Side-chain recognition between a minibinder and a noctuid fatty-acid binding protein

The target was a cytosolic fatty-acid binding proteins domain-containing protein from Noctuidae, and the binder was a 70-residue miniprotein.

Target sequence: MAFLNKNYTFSKQENFDGFLKAVGIPDDKIAKLQNFAPDQKIVQDGDSYVIHTAGPEGPKQIKFQSGVEFDDVIGTDKTPIKTKYTVDGNTVIQNISSDKGSAVFKREFVGDDLIVTITSDKWDGVAKRYYKAA

Starting design: GYFIFTYSVKVEFDSREDMLKFRDDQLEIVRDMKDANKYARILSMRIAMERLPDGTYVFSLRVTIRFEER

Predicted complex (target, then binder):
Amino acid sequence: MAFLNKNYTFSKQENFDGFLKAVGIPDDKIAKLQNFAPDQKIVQDGDSYVIHTAGPEGPKQIKFQSGVEFDDVIGTDKTPIKTKYTVDGNTVIQNISSDKGSAVFKREFVGDDLIVTITSDKWDGVAKRYYKAA
Amino acid sequence: GYFIFTYSVKVEFDSREDMLKFRDDQLEIVRDMKDANKYARILSMRIAMERLPDGTYVFSLRVTIRFEER
Repeated sequence: MAFLNKNYTFSKQENFDGFLKAVGIPDDKIAKLQNFAPDQKIVQDGDSYVIHTAGPEGPKQIKFQSGVEFDDVIGTDKTPIKTKYTVDGNTVIQNISSDKGSAVFKREFVGDDLIVTITSDKWDGVAKRYYKAA
Repeated sequence: GYFIFTYSVKVEFDSREDMLKFRDDQLEIVRDMKDANKYARILSMRIAMERLPDGTYVFSLRVTIRFEER
């Protein structure tokens, strides 16, 4: 998989503030949160994958096996979630569920581009975040 | 021990005002990330702001931060 071990840097986004509002993030927090844009890199570790990125308080690593659900937290309030990453070719789909609803983060790796498409059962819109390989 | 982390963005804007607001947000994000970690230290920071011939503005940031391993 050509996307492994490549660092992807944030380039632009569409409607991410709309997604954040729809999943219940207060307006005063959305203004800054939508501009939080750490790099991401996915490496393989045996039968597992590791996403290297950051949360608001610093570096974060997320280890997963394809198709295996696990517990995690997201956001500054550390909202509990259940999440599952599914690796299929050059696509990595993350399904997220919580007591506030569900969301899908679809990562599509095309050449040097990473496009993250974001949808939710609480929202009829679509958000996108765009990254480029460094 | 310690490890090195890089935070970087490169983003285009149609207006200088939007670019400057994004810059201010990035500096706050980096500061908050460093301040959340007792022994974190910014090792380098490179900021570039330029206007392309077609009138678009480009903001680039690359920050290298040393964090203490857990």

All structures and effects on binding described here were computed, and none was measured.

The starting design met the target mainly through its first strand and first helix. On the strand, binder K10 paired backbone to backbone with target F10, against which binder V11 also rested. Binder S8 hydrogen-bonded to target D39, and binder Y7 lay against target A37 and P38. On the helix, binder F22, D25 and Q26 gathered around target N35, while binder E28 and D32 formed salt bridges with target K32. Binder I29 and M33 touched target F36. The target's stretch from A54 to P59 was met by binder F3, F5, M33, A36, N37 and F67.

Each variant was made from the best design so far, the incumbent, and compared with it. Residues below belong to the binder unless assigned to the target.

1. F22Y/M33I was strongly disfavored by the calculation. F22 had rested on target N35, and M33 on target F36 and G58, but the variant could not be placed reliably. Either the added hydroxyl or the exchange of a flexible side chain for a β-branched one may have spoiled the fit.

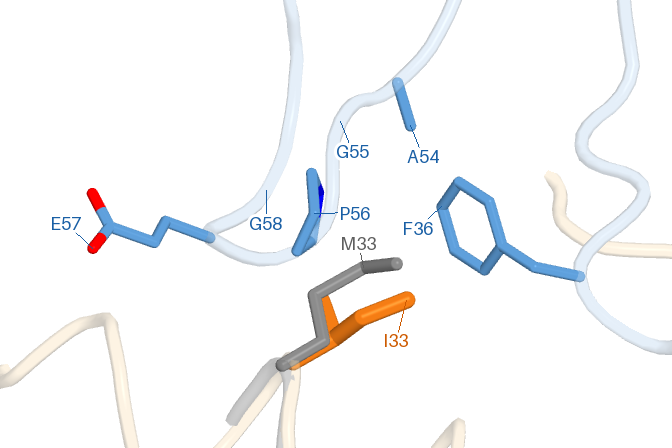
M33I, with the old side chain in gray, the new one in orange, and target F36 and A54 to G58 in blue. Only one of the repeated predictions is pictured each time, with dashes for its possible hydrogen bonds; the discussion ignores those that don't recur across predictions.

2. F22L/A36R was expected to reduce affinity greatly. It removed the aromatic ring beside target N35 and put a long cation where alanine had touched target E57. Although arginine could in principle pair with that glutamate, no dependable complex emerged, and the two mutations could not be judged separately.

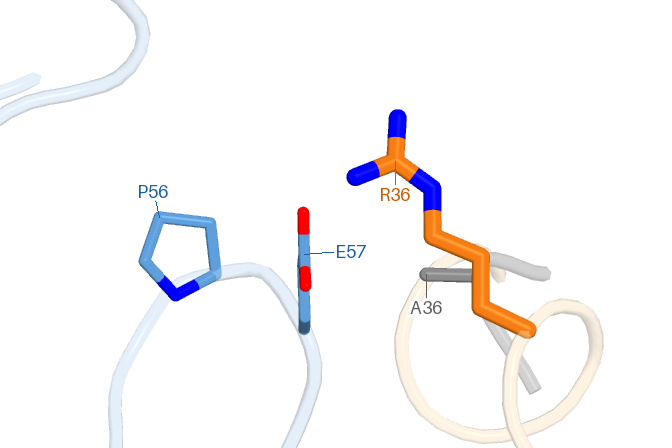
A36R beside target P56 and E57.

3. F22S/A36E was also heavily disfavored, and its binding mode was uncertain. Serine would supply little of the surface that F22 had offered target N35, and glutamate would bring a like charge close to target E57. Either could account for the loss.

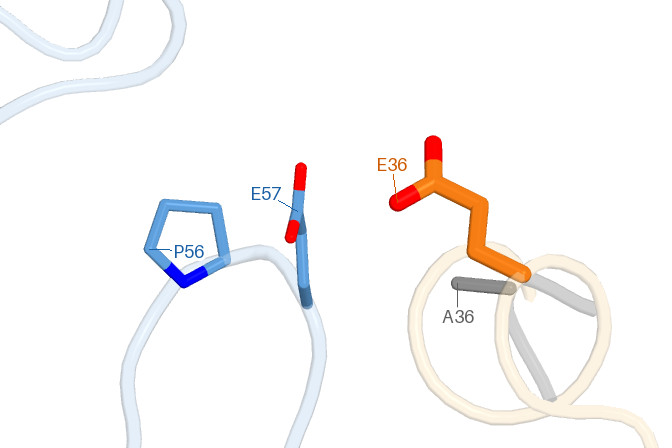
A36E with target P56 and E57.

4. D25L was expected to reduce affinity. Aspartate had hydrogen-bonded to target N35, whereas leucine only lay against it. The amide of that asparagine appeared to be better served by a polar partner than by hydrocarbon contact alone.

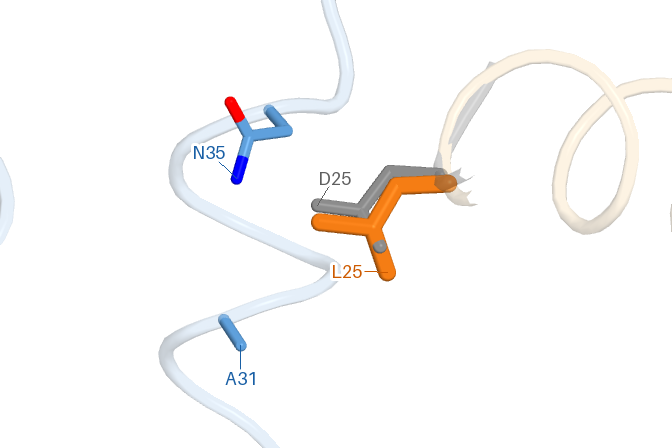
D25L near target A31 and N35.

5. The calculation strongly disfavored D25F/N37D. Both original residues had made hydrogen bonds, D25 to target N35 and N37 to the backbone of target E57. Phenylalanine cannot make the former, and aspartate replaces an amide donor with a negative charge near an acidic residue. With no reliable structure for the variant, these explanations remained conjectures.

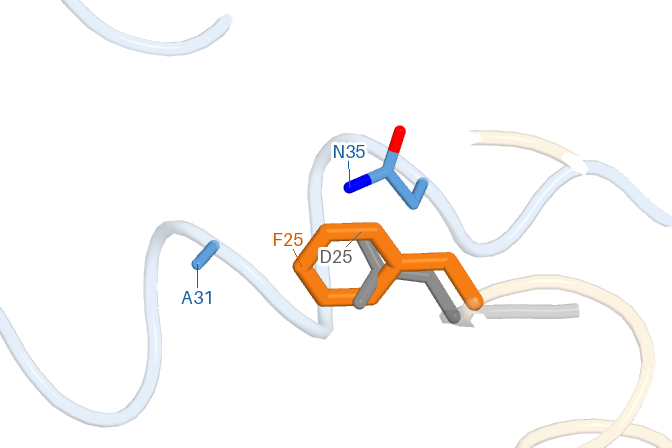
D25F alongside target A31 and N35.

6. V9W was expected to reduce affinity sharply. Valine had only grazed target T9, F10 and A37, and tryptophan gave no well-defined complex. The light contact evidently did not signal room for an indole, which may have held the paired strands apart.

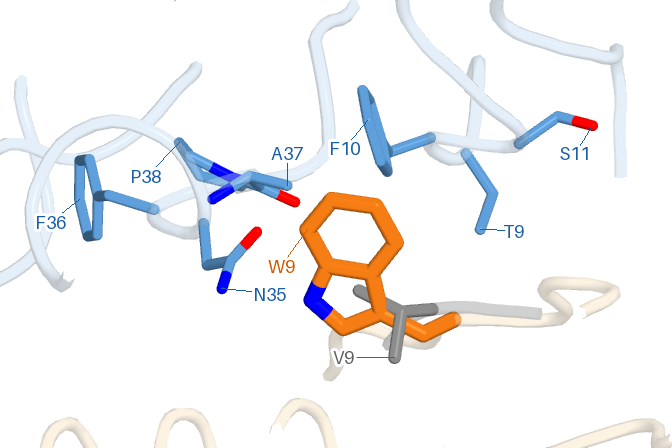
V9W, laid onto the earlier design's pose, among target T9 to S11 and N35 to P38.

7. E28D left predicted affinity essentially unchanged and was not adopted. Glutamate had lain along target K32 and formed a salt bridge with it, while the shorter aspartate scarcely reached it. This ion pair seemed dispensable, perhaps because binder D32 also engaged the same lysine.

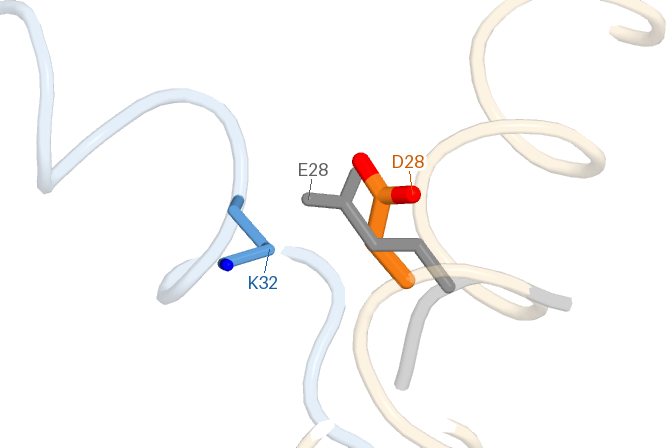
E28D opposite target K32.

8. V11Q was disfavored by a wide margin in the calculation. Valine had made nonpolar contact with target F10, and the variant found no convincing placement. A longer side chain ending in an amide may have been too large or too polar for this site.

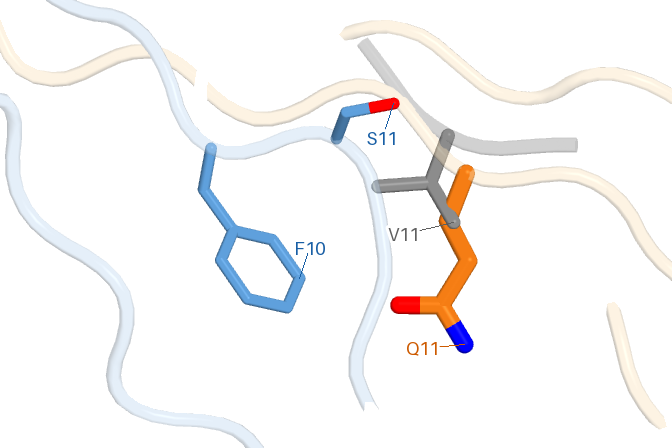
V11Q next to target F10 and S11.

9. V11A was expected to enhance affinity and became the incumbent. Alanine kept the contact with target F10 and also touched target S11. Elsewhere, E12 gained a backbone-to-backbone hydrogen bond with target S11, K21 bonded to the backbone of target A31, and F22 reached target F10, although M33 lost touch with target F36. The smaller side chain probably let the binder settle closer and extend its strand pairing, a reading consistent with the glutamine result.

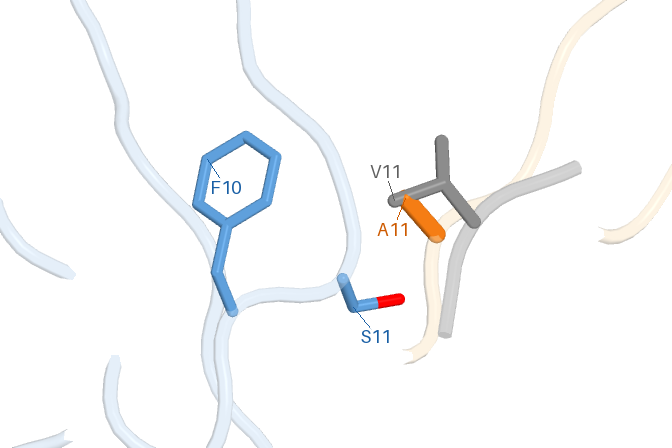
V11A next to target F10 and S11.

10. V9Y, made on the new incumbent, was strongly disfavored by the calculation. Valine now sat against target A37, and tyrosine left the binding geometry unresolved. Together with the tryptophan result, this suggested that position 9 was too confined for a large aromatic ring.

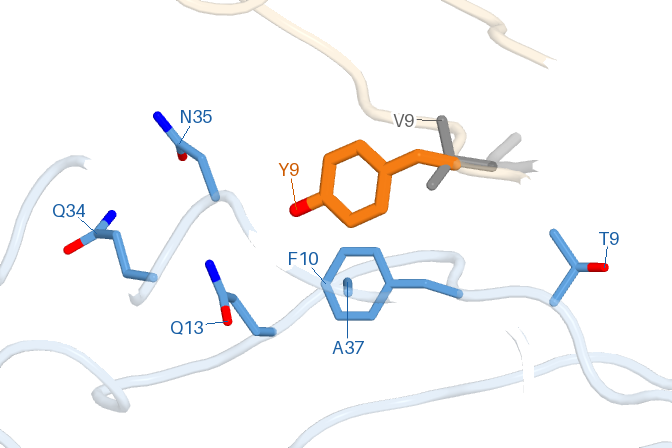
V9Y amid target T9, F10, Q13, Q34, N35 and A37.

11. K10M was expected to reduce affinity greatly. Methionine preserved the main-chain hydrogen bond to target F10 and added one to target S11, while the bond from K21 to target A31 disappeared. These modest changes in contact did not explain the size of the penalty.

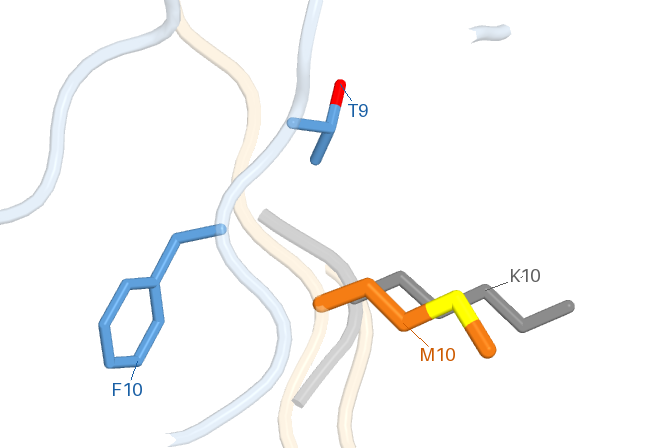
K10M across from target T9 and F10.

12. A36L was heavily disfavored by the calculation. Alanine had fitted against target E57, but with leucine no trustworthy complex was obtained. This single mutation suggested a shortage of space beside the target loop, which could also have affected the earlier variants carrying arginine or glutamate here.

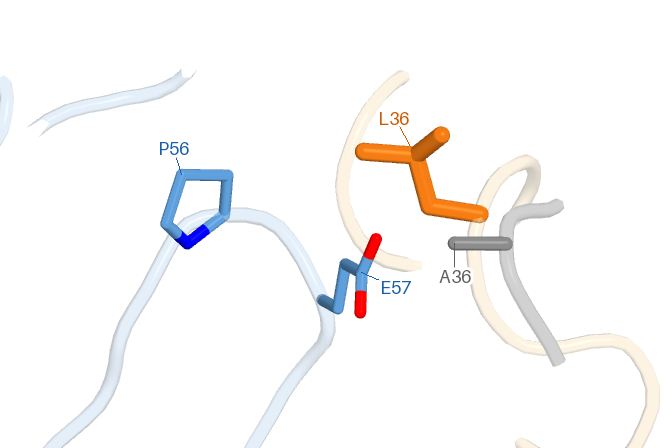
A36L beside target P56 and E57.

13. A large reduction in affinity was expected for Y7L/M33V. In the incumbent, Y7 lay on target P38 and M33 on target G58; the variant's contacts could not be established. Aromatic rings often stack well on proline, and valine lacks the reach of methionine, so either mutation may have removed useful packing.

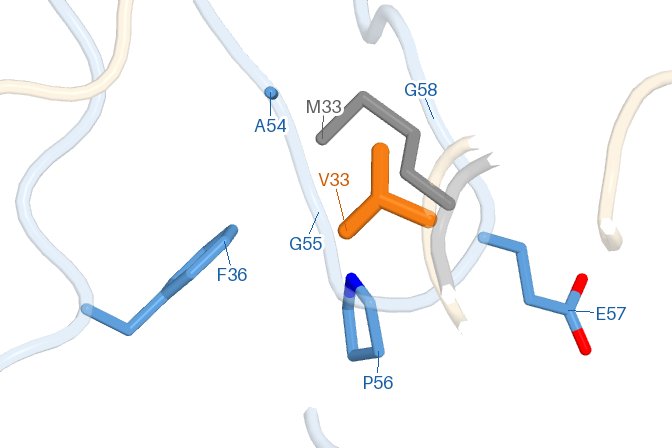
M33V with target F36 and A54 to G58.

14. F3V/I29F was favored by the calculation, and both mutations joined V11A in the incumbent. V3 made no steady contact where F3 had touched target P59. F29 retained the contacts of isoleucine with target K32 and F36 and extended to target N35. In addition, D25 came against target K32, and M33 regained target F36. Fuller coverage of the target by the new ring was a plausible cause, although neither mutation was tested alone.

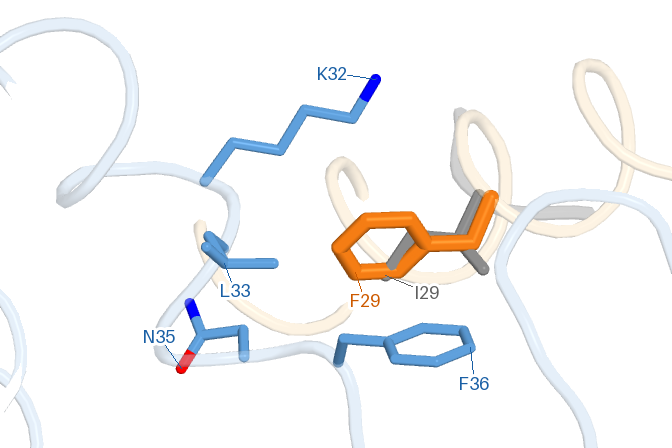
I29F among target K32, L33, N35 and F36.

15. K10S was expected to reduce affinity severely. Serine only brushed target T9, F10 and S11, and the backbone hydrogen bonds from position 10 to target F10 and from E12 to target S11 were both lost. Weaker strand pairing may have contributed. Methionine, however, had kept the pairing and still fared badly, so the charge of lysine may also have mattered.

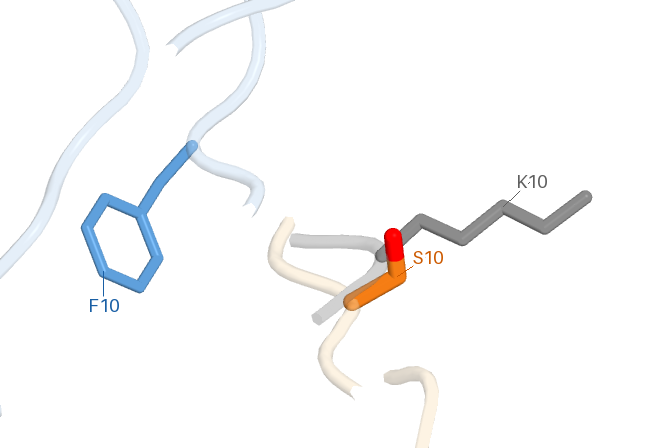
K10S near target F10.

16. S8N was neither favored nor disfavored to any clear degree, and the incumbent kept its serine. A hydrogen bond to target D39 gave way to one with target T9. One polar partner apparently compensated for the other.

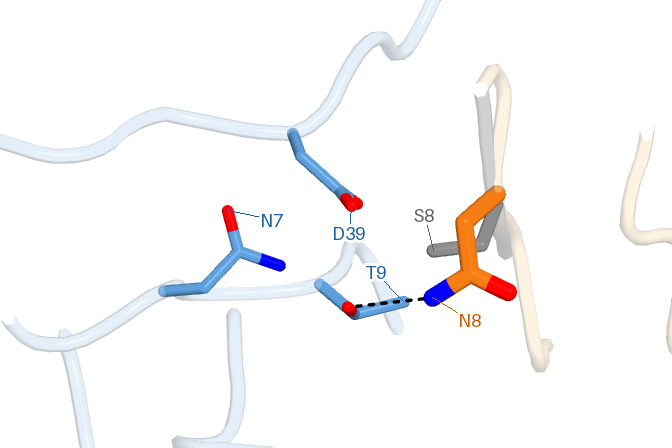
S8N with target N7, T9 and D39.

17. The calculation strongly disfavored K21A/M33R, for which it gave no reliable arrangement. Alanine removed the amine that had bonded to the backbone of target A31. Arginine introduced a charge where methionine had nestled against target F36 and G58, a setting likely to suit a nonpolar group. The share of each mutation was unknown.

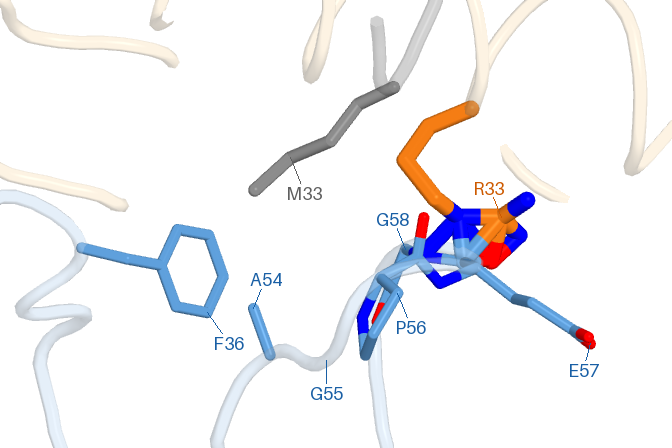
M33R beside target F36 and A54 to G58.

18. T6K/D25Y was expected to reduce affinity greatly. Position 6 made only glancing contact with target D39 both before and after. Y25 spread over target A31, K32 and N35 but lacked aspartate's hydrogen bond to the last of these. S8 gained hydrogen bonds to target T9 and, through its backbone, target D39. Against this, K21 lost its bond to target A31, E28 its packing against target K32, and M33 its contact with target F36. The bulky ring may have shifted the binder helix, though a contribution from T6K could not be excluded.

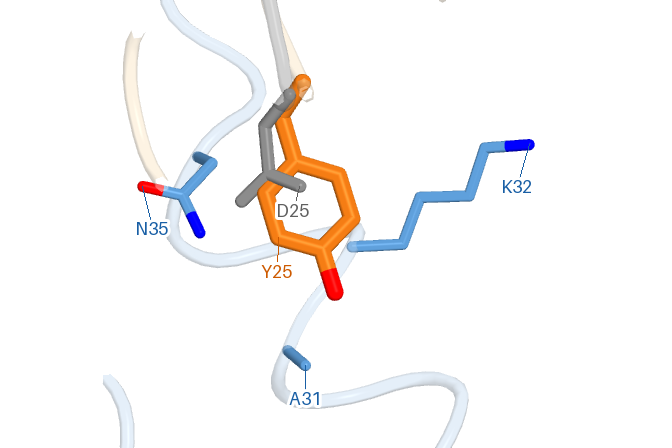
D25Y alongside target A31, K32 and N35.

The best design overall was variant 14, which carried F3V/V11A/I29F. Its interface was predicted with confidence, and it was strongly favored over the starting design.

Final sequence: GYVIFTYSVKAEFDSREDMLKFRDDQLEFVRDMKDANKYARILSMRIAMERLPDGTYVFSLRVTIRFEER

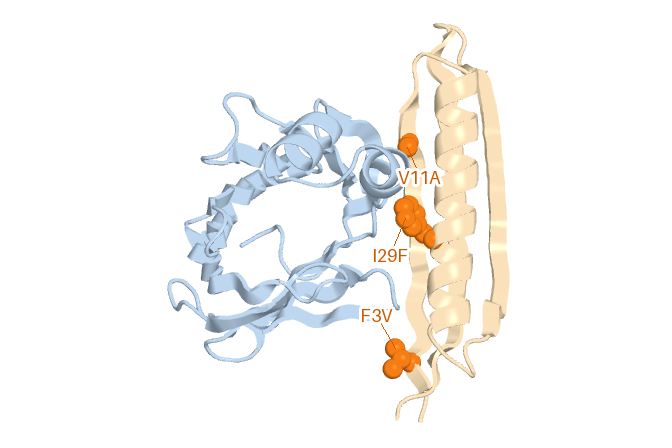
The final complex, with the target in pale blue, the binder in pale orange and the side chains changed by F3V/V11A/I29F as orange spheres.

For this target, the predictions favored a binder that paired a strand with target F10 and S11 while laying a helix across target A31 to F36. On the strand, they preferred a small residue at position 11, lysine at 10 and compact valine at 9, with either serine or asparagine as a hydrogen-bonding group at 8. On the helix, they preferred aspartate at 25 as a polar partner for target N35, and alanine at 36 against target E57. Phenylalanine at 29 was favored in company with valine at 3. Acidic residues at 28 and 32 faced target K32, although the salt bridge from 28 could be given up at little predicted cost.

Y7, K21, F22, M33 and N37 also carried the modelled interface, but they were changed only in double mutants, so the case for keeping each was less direct. The predictions argued most clearly against large aromatics at position 9, glutamine at 11, added bulk at 36, methionine or serine at 10, and trading the hydrogen bond at 25 for hydrophobic contact.